Engineer: The target is the N-terminal histone-binding domain of an inhibitor of growth protein from Neoptera, with this sequence: MTSPLYLEQYLDSLEHLPTELQRNFTLMRELDSRAQVLMKTIDAQADEYLRNQKNFTPEQTKEQLEKIQNLFNKAKEYGDDKVQLAIQTYELVDKHIRRLDSDLARFESEIQDKAASSRNQEETQVGKS

The starting design is a 63-residue minibinder: QPIIEKILGSFRAVYPEAAEEAIEDAEDGDDNDDTVAVLAILAKIASLIERIMRYLRYLKSYA

A model of the two together, with the target as the first chain:
């Protein structure tokens, strides 16, 4: 006896979900790596600034601090992107869960109806012995 | 039934990656609001994946 069509259609849809999850987790790790590289660059530029600050004109000081600020802003953008990707990943899985809850409840009801029919036939046969 | 086992295997491979990403976020040492939000979301995703795997094991028992 084959599975109901609605479960087969759901399983076909579900088959691709792990691949999408893997892709999203890989992207999250890439965003982490990019932010980490920027934080290392910020540390290096801050150290250079502190070593050489007395040699900088006021204009050079402003330029160096703006450069460091722009790197911080970029690193924060990567972090914000990761939050959005995590939310999108949650919504993707949650969509599949809502459909599964409905389809599984339907499946269990249909199995219970079949089991009741089979039990009635089995009880009739056993009762005659 | 072969499709259920294939899907189960794929989720088993992905489930630890949600936990690994949460660990990497904690090791970055940034305990700001974004880090806490991502950890909470990853925990919810891992919980949902586990729930899917439980349902698939249940369906496999009827196949």
């Amino acid at each position: 006896m084959t599975s109901p069509l609605y479960l087969e259609q759901y399983l076909d849809s579900l088959e691709h979900l792990p691949t999408e999850l893997q892709r999203n987790f890989t992207l999250m790790r890439e965003l982490d790596s990019r932010a980490q590289v920027l934080m290392k660059t910020i540390d290096a530029q801050a150290d250079e600034y502190l070593r050489n600050q007395k040699n900088f004109t006021p204009e050079q000081t402003k330029e160096q601090l703006e450069k460091i600020q722009n790197l911080f802003n970029k690193a924060k953008e990567y972090g914000d992107d990761k939050v959005q990707l995590a939310i999108q990943t949650y919504e993707l899985v949650d969509k599949h869960i809502r459909r599964l809850d409905s389809d599984l409840a339907r499946f269990e009801s249909e199995i219970q109806d079949k089991a009741a029919s089979s039990r009635n036939q089995e009880e009739t046969q056993v009762g005659k012995s | 039934q072969p499709i259920i086992e294939k899907i189960l295997g794929s989720f088993r491979a992905v489930y630890p990656e949600a936990a690994e990403e949460a660990i990497e976020d904690a090791e970055d040492g940034d305990d700001n609001d974004d880090t806490v939000a991502v950890l909470a979301i990853l925990a919810k995703i891992a919980s949902l994946i586990e729930r899917i795997m439980r349902y698939l094991r249940y369906l496999k028992s009827y196949a």

Where does it sit?

Analyst: Its two helices lie along a helical face of the target that includes L14, P18, F25, Y90 and L104, with charged residues nearby. Every structure and outcome here is a computed prediction, not a measurement.

Engineer: Take D34I+Y58R+L59K. Binder D34 pairs with target K76, Y58 hydrogen-bonds to E108, and L59 rests on L104 and F107. How does it fare?

Analyst: It scores below the starting design, and the pose shifts. Binder I34 meets target K82, R58 forms a salt bridge with E108, and K59 turns to S3. Losing leucine's hydrophobic contacts may contribute.

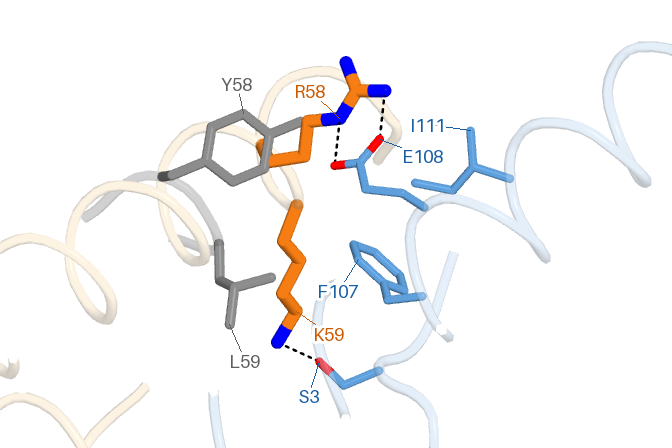
Y58R and L59K near target S3, F107, E108 and I111, with the old binder overlaid on the new pose (old side chains gray, new orange, target blue). These views use one predicted model apiece and draw its polar contacts as dashes; only those that persist from model to model count as bonds in the text.

Engineer: What about S10A+E17Y+E24F? Binder S10 touches target P18, E17 bonds to Q22 and R29, and E24 sits near the like-charged D32.

Analyst: It scores about level. Binder A10 keeps target P18, Y17 lies against Q22 and F25, and F24 against D32. New packing may offset the lost polar bonds.

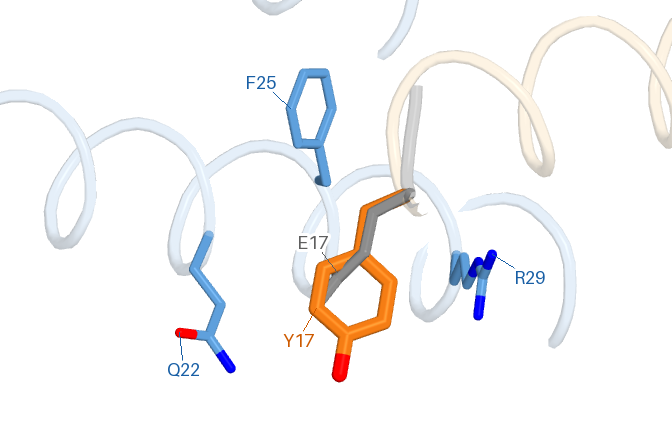
E17Y beside target Q22, F25 and R29.

Engineer: And D34E+I41W+Y58R? Binder D34 and Y58 engage target K76 and E108, while I41 touches A86.

Analyst: This is a far poorer predicted binder, with no reliable placement. Tryptophan may be too bulky there, but no contacts are available to check that.

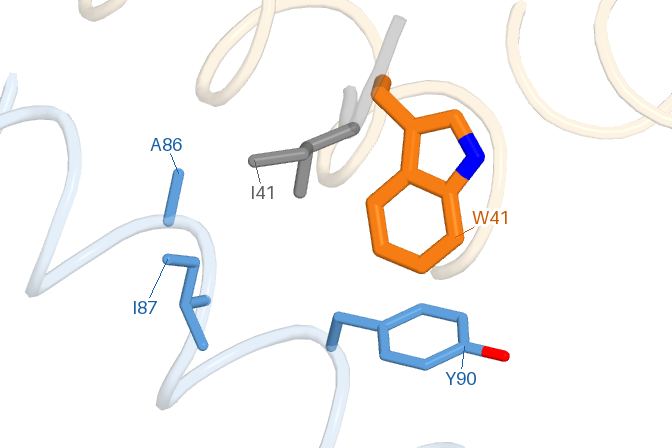
I41W near target A86, I87 and Y90, with the mutant overlaid on the earlier pose.

Engineer: In E17D+D25W+L42E, binder E17 starts out paired with target R29, D25 with K82, and L42 against M28. What happens?

Analyst: The mutant scores below the start. The binder shifts, and none of the new residues keeps a stable contact. Giving up salt bridges while putting charge beside a methionine is a plausible cause.

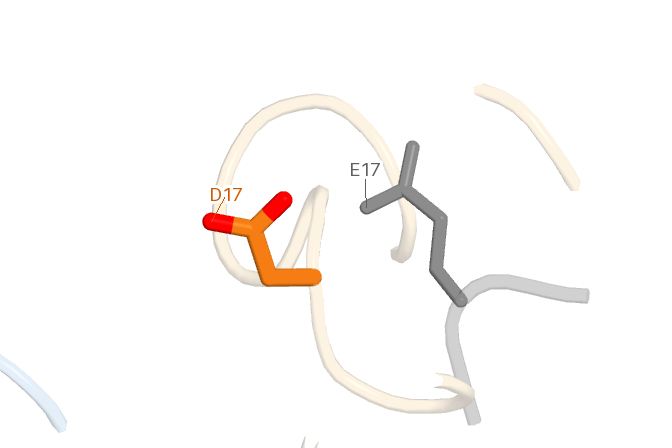
E17D, with the old binder overlaid on the new pose and no target residue close enough to draw.

Engineer: How about E21F+L48I+Y58H? Binder E21 touches target M28 and K82, L48 nestles among Y90, V93, D94 and I97, and Y58 meets L104 and E108.

Analyst: It falls far below the start. No dependable pose emerges, so the cause stays unresolved.

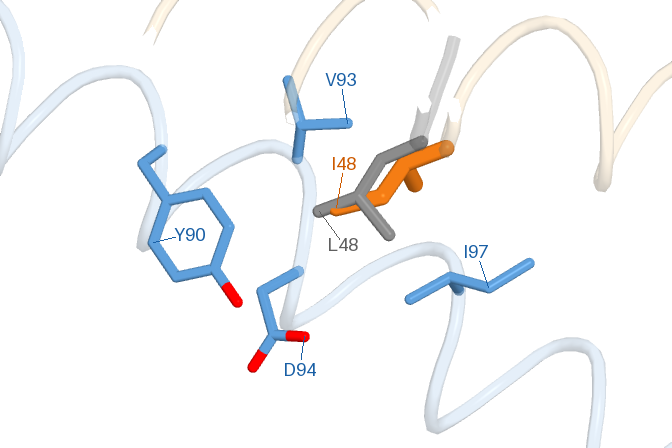
L48I among target Y90, V93, D94 and I97.

Engineer: And S10Y+A18F+L59M, where binder S10 touches target P18, A18 touches F25, and L59 meets L104 and F107?

Analyst: The prediction is essentially unchanged. Binder Y10 stays on target P18, F18 spreads across L21, F25 and T89, and M59 meets L7 and F107. Larger side chains seem to fit, though some neighbouring contacts disappear. The starting design remains the current lead.

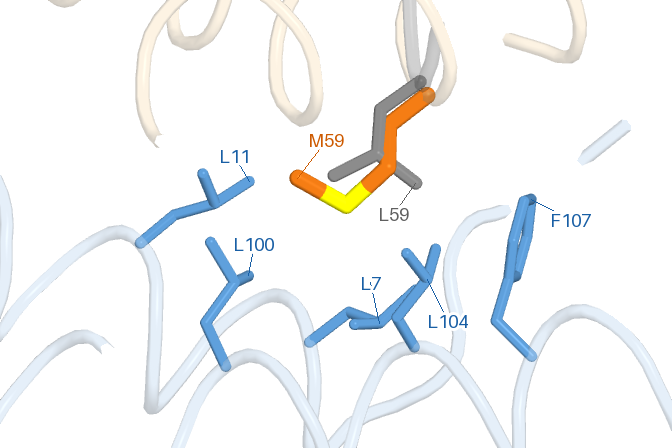
L59M near target L7, L11, L100, L104 and F107.

Engineer: What of Q1S+Y55R? Binder Q1 has no lasting contact, while Y55 lies on target L100 and L104 and hydrogen-bonds to D101.

Analyst: It is a better predicted binder and becomes the current lead, carrying both replacements forward. Binder R55 keeps both target leucines and forms a salt bridge with D101. Arginine's long stem and charged tip probably suit that mixed patch. S1 stays free, though its effect isn't separated.

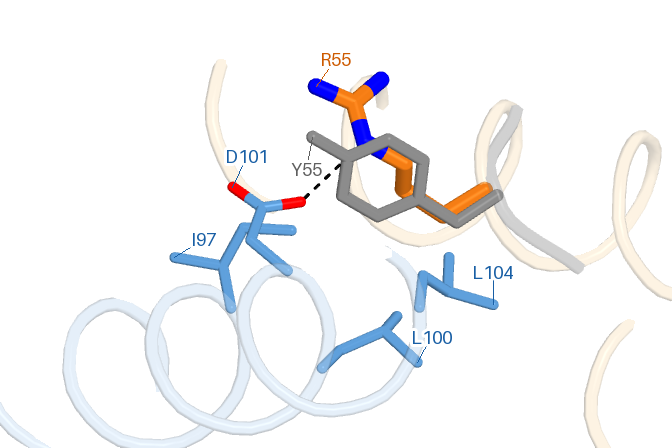
Y55R beside target I97, L100, D101 and L104.

Engineer: Now F11N+R51K. Binder F11 sits among target L14, L17, P18 and L21, and R51 touches I97 and pairs with D101. The result?

Analyst: It scores far below the current lead. Binder N11 only grazes target P18, and K51 keeps I97 but loses the salt bridge. A small polar residue probably leaves the leucine patch uncovered, although either replacement could matter.

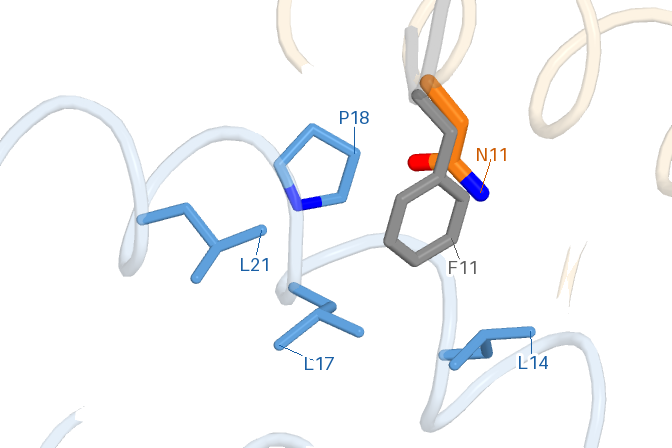
F11N beside target L14, L17, P18 and L21.

Engineer: How does Y15A+I45T+Y62F do? Binder Y15 has no stable contact, I45 rests on target T89 and Y90, and Y62 on M1, F107 and I111.

Analyst: This mutant scores above the current lead and takes its place, with all three replacements kept. Binder A15 remains free, T45 brushes target T89, Y90 and V93, and F62 retains F107 and I111. Binder I41 also gains target I87, and I49 gains V93. Neighbours may settle closer, but the contacts don't clearly explain the gain.

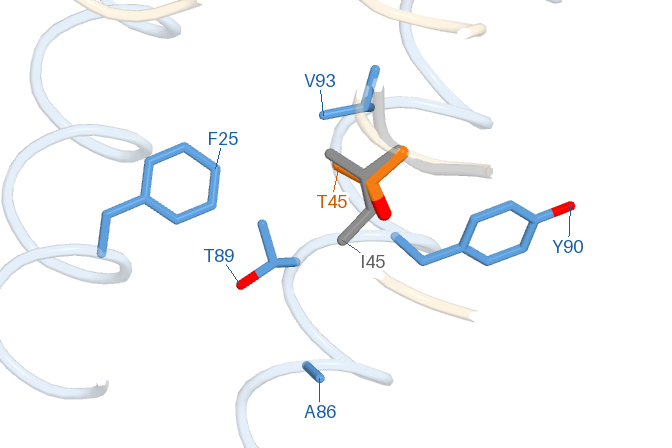
I45T near target F25, A86, T89, Y90 and V93.

Engineer: Consider I4M+V14E. Binder I4 touches target L11, and V14 touches P18, L21, Q22 and F25. What follows?

Analyst: Predicted binding is poorer. Binder M4 keeps target L11, but E14 hardly reaches P18, and binder E17 loses its partners. A carboxylate likely suits this mostly nonpolar spot badly.

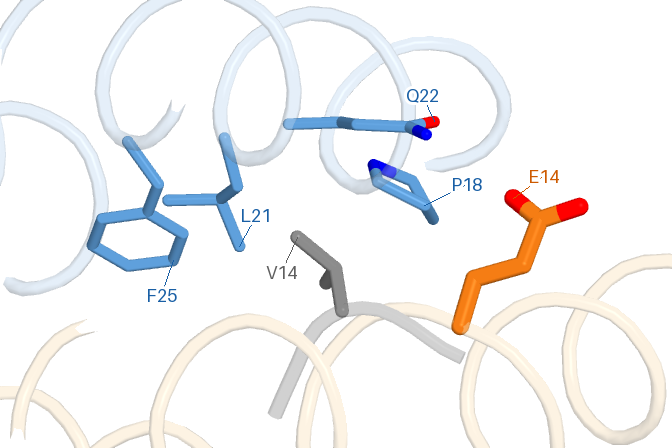
V14E near target P18, L21, Q22 and F25.

Engineer: And I4M+F11Q, with binder I4 on target L11 and F11 in the patch around L17?

Analyst: That scores far below the current lead. Neither new residue holds a contact, and binder I7 and V14 lose contacts too. The first helix appears to loosen without its aromatic ring.

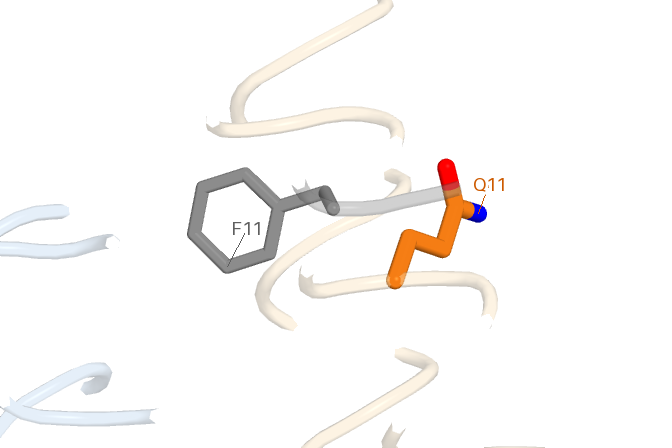
F11Q, with the old binder overlaid on the new pose and no target residue near enough to show.

Engineer: What about E17L+R51W+Y58K? Binder E17 bonds to target Q22 and R29, R51 pairs with D101, and Y58 meets L104 and E108.

Analyst: It is a poorer predicted binder. Binder L17 lies on target Q22 and F25, W51 on I97, L100 and D101, and K58 pairs with E108. The new contacts perhaps fail to repay the lost D101 salt bridge and tyrosine packing.

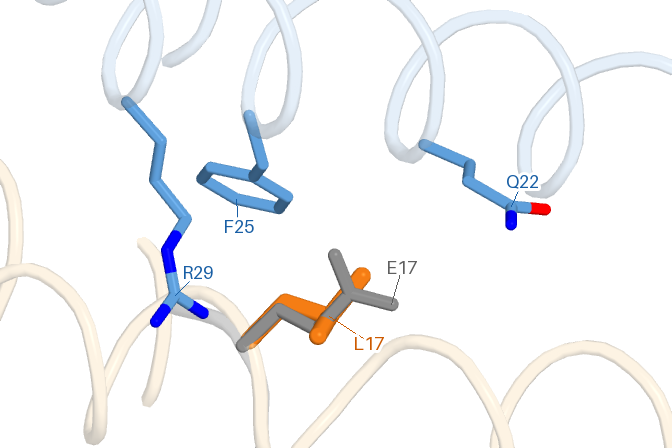
E17L beside target Q22, F25 and R29.

Engineer: And F11Q+A18L? Binder F11 covers target L14, L17, P18 and L21, while A18 touches F25.

Analyst: It comes in below the current lead. Binder L18 keeps target F25, but Q11 retains only P18, again suggesting that a polar amide cannot stand in for the ring.

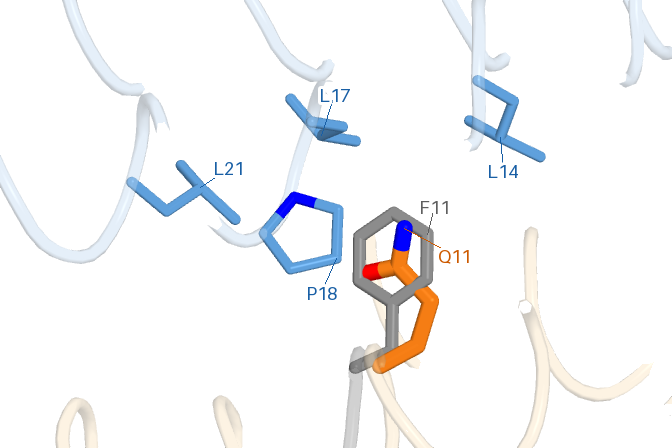
F11Q beside target L14, L17, P18 and L21.

Engineer: In I7A+D25K, binder I7 starts against target L11, L14 and E15, and D25 pairs with K82 near D32. How does that go?

Analyst: The mutant scores below the current lead. Binder A7 loses hold, probably because it is too short. K25 pairs with target D32 but now faces the like-charged K82, trading one repulsion for another.

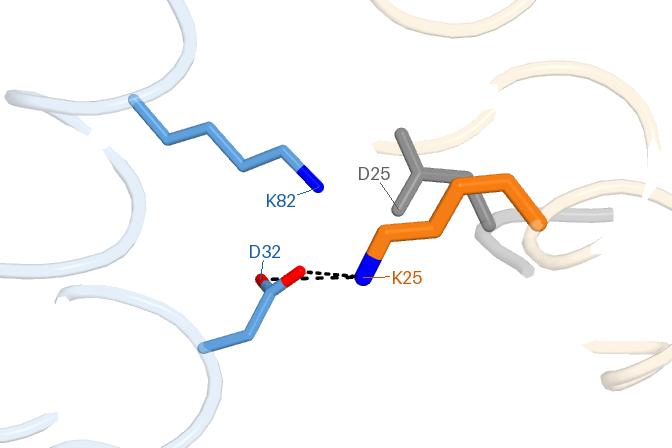
D25K with target D32 and K82.

Engineer: What of E21D+D34Q+I41A? Binder E21 meets target M28 and K82, D34 sits by D80 and V83, and I41 touches A86, I87 and Y90.

Analyst: It roughly ties, so the current lead stays. Binder D21 pairs with target R29, Q34 hydrogen-bonds to D80 and the K76 backbone, and A41 keeps only A86. Relieved repulsion may balance the lost packing.

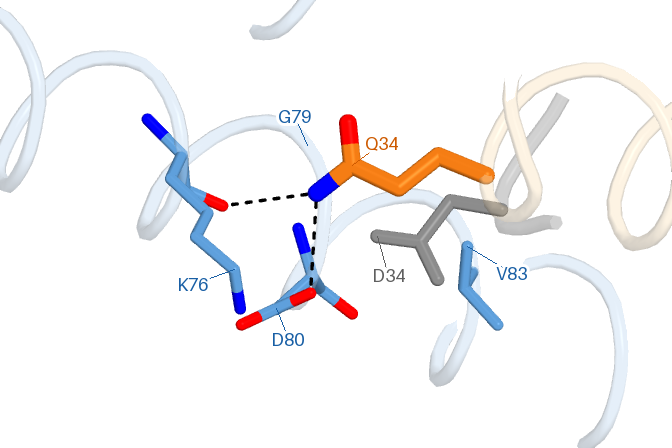
D34Q near target K76, G79, D80 and V83.

Engineer: And F11Q+D25K, where binder F11 covers the target's leucines around P18 and D25 pairs with K82?

Analyst: This is a far poorer predicted binder. Binder Q11 has no stable contact, and K25 merely skims target R29. Every mutant lacking F11 scores lower, which points to that ring, though it is never replaced alone.

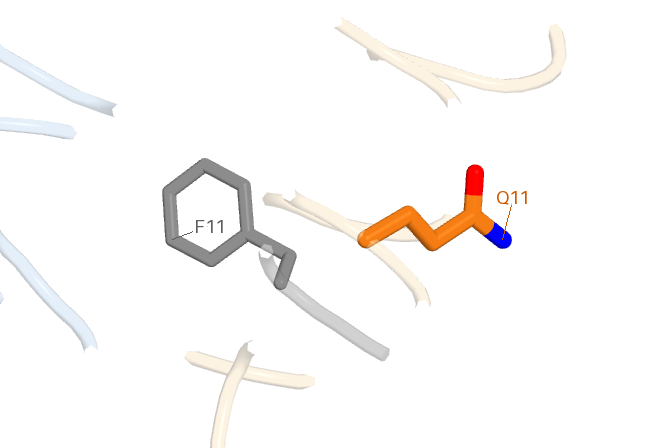
F11Q, with the old binder overlaid on the new pose and no target residue within drawing range.

Engineer: Which design comes out best overall?

Analyst: The current lead, Q1S+Y15A+I45T+Y55R+Y62F, which scores above the start and has a confidently predicted interface: SPIIEKILGSFRAVAPEAAEEAIEDAEDGDDNDDTVAVLAILAKTASLIERIMRRLRYLKSFA

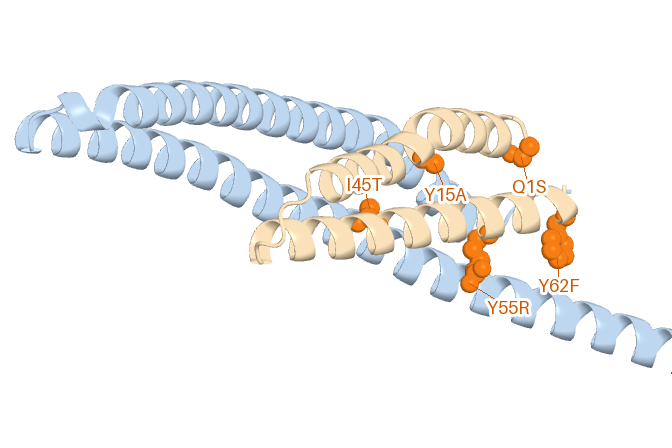
The final complex, with the target pale blue, the binder pale orange and side chains that differ from the start as orange spheres.

Engineer: So what does this target want from a binder?

Analyst: The predictions favor nonpolar side chains along the first helix, especially F11, with I7 and V14, covering the target from L11 to F25. On the second helix, binder L48, I52, L59 and F62 supply hydrophobic contact from target Y90 to I111, while R51 and R55 combine packing with salt bridges to D101. Binder positions 10 and 18 appear tolerant of size, and 34 can be a neutral hydrogen-bonding residue.

Since replacements come in groups, individual effects remain inferences. The predictions argue against polar residues at binder position 11, shrinking 7, adding charge at 14, 42 or 59, and surrendering the arginine at 51.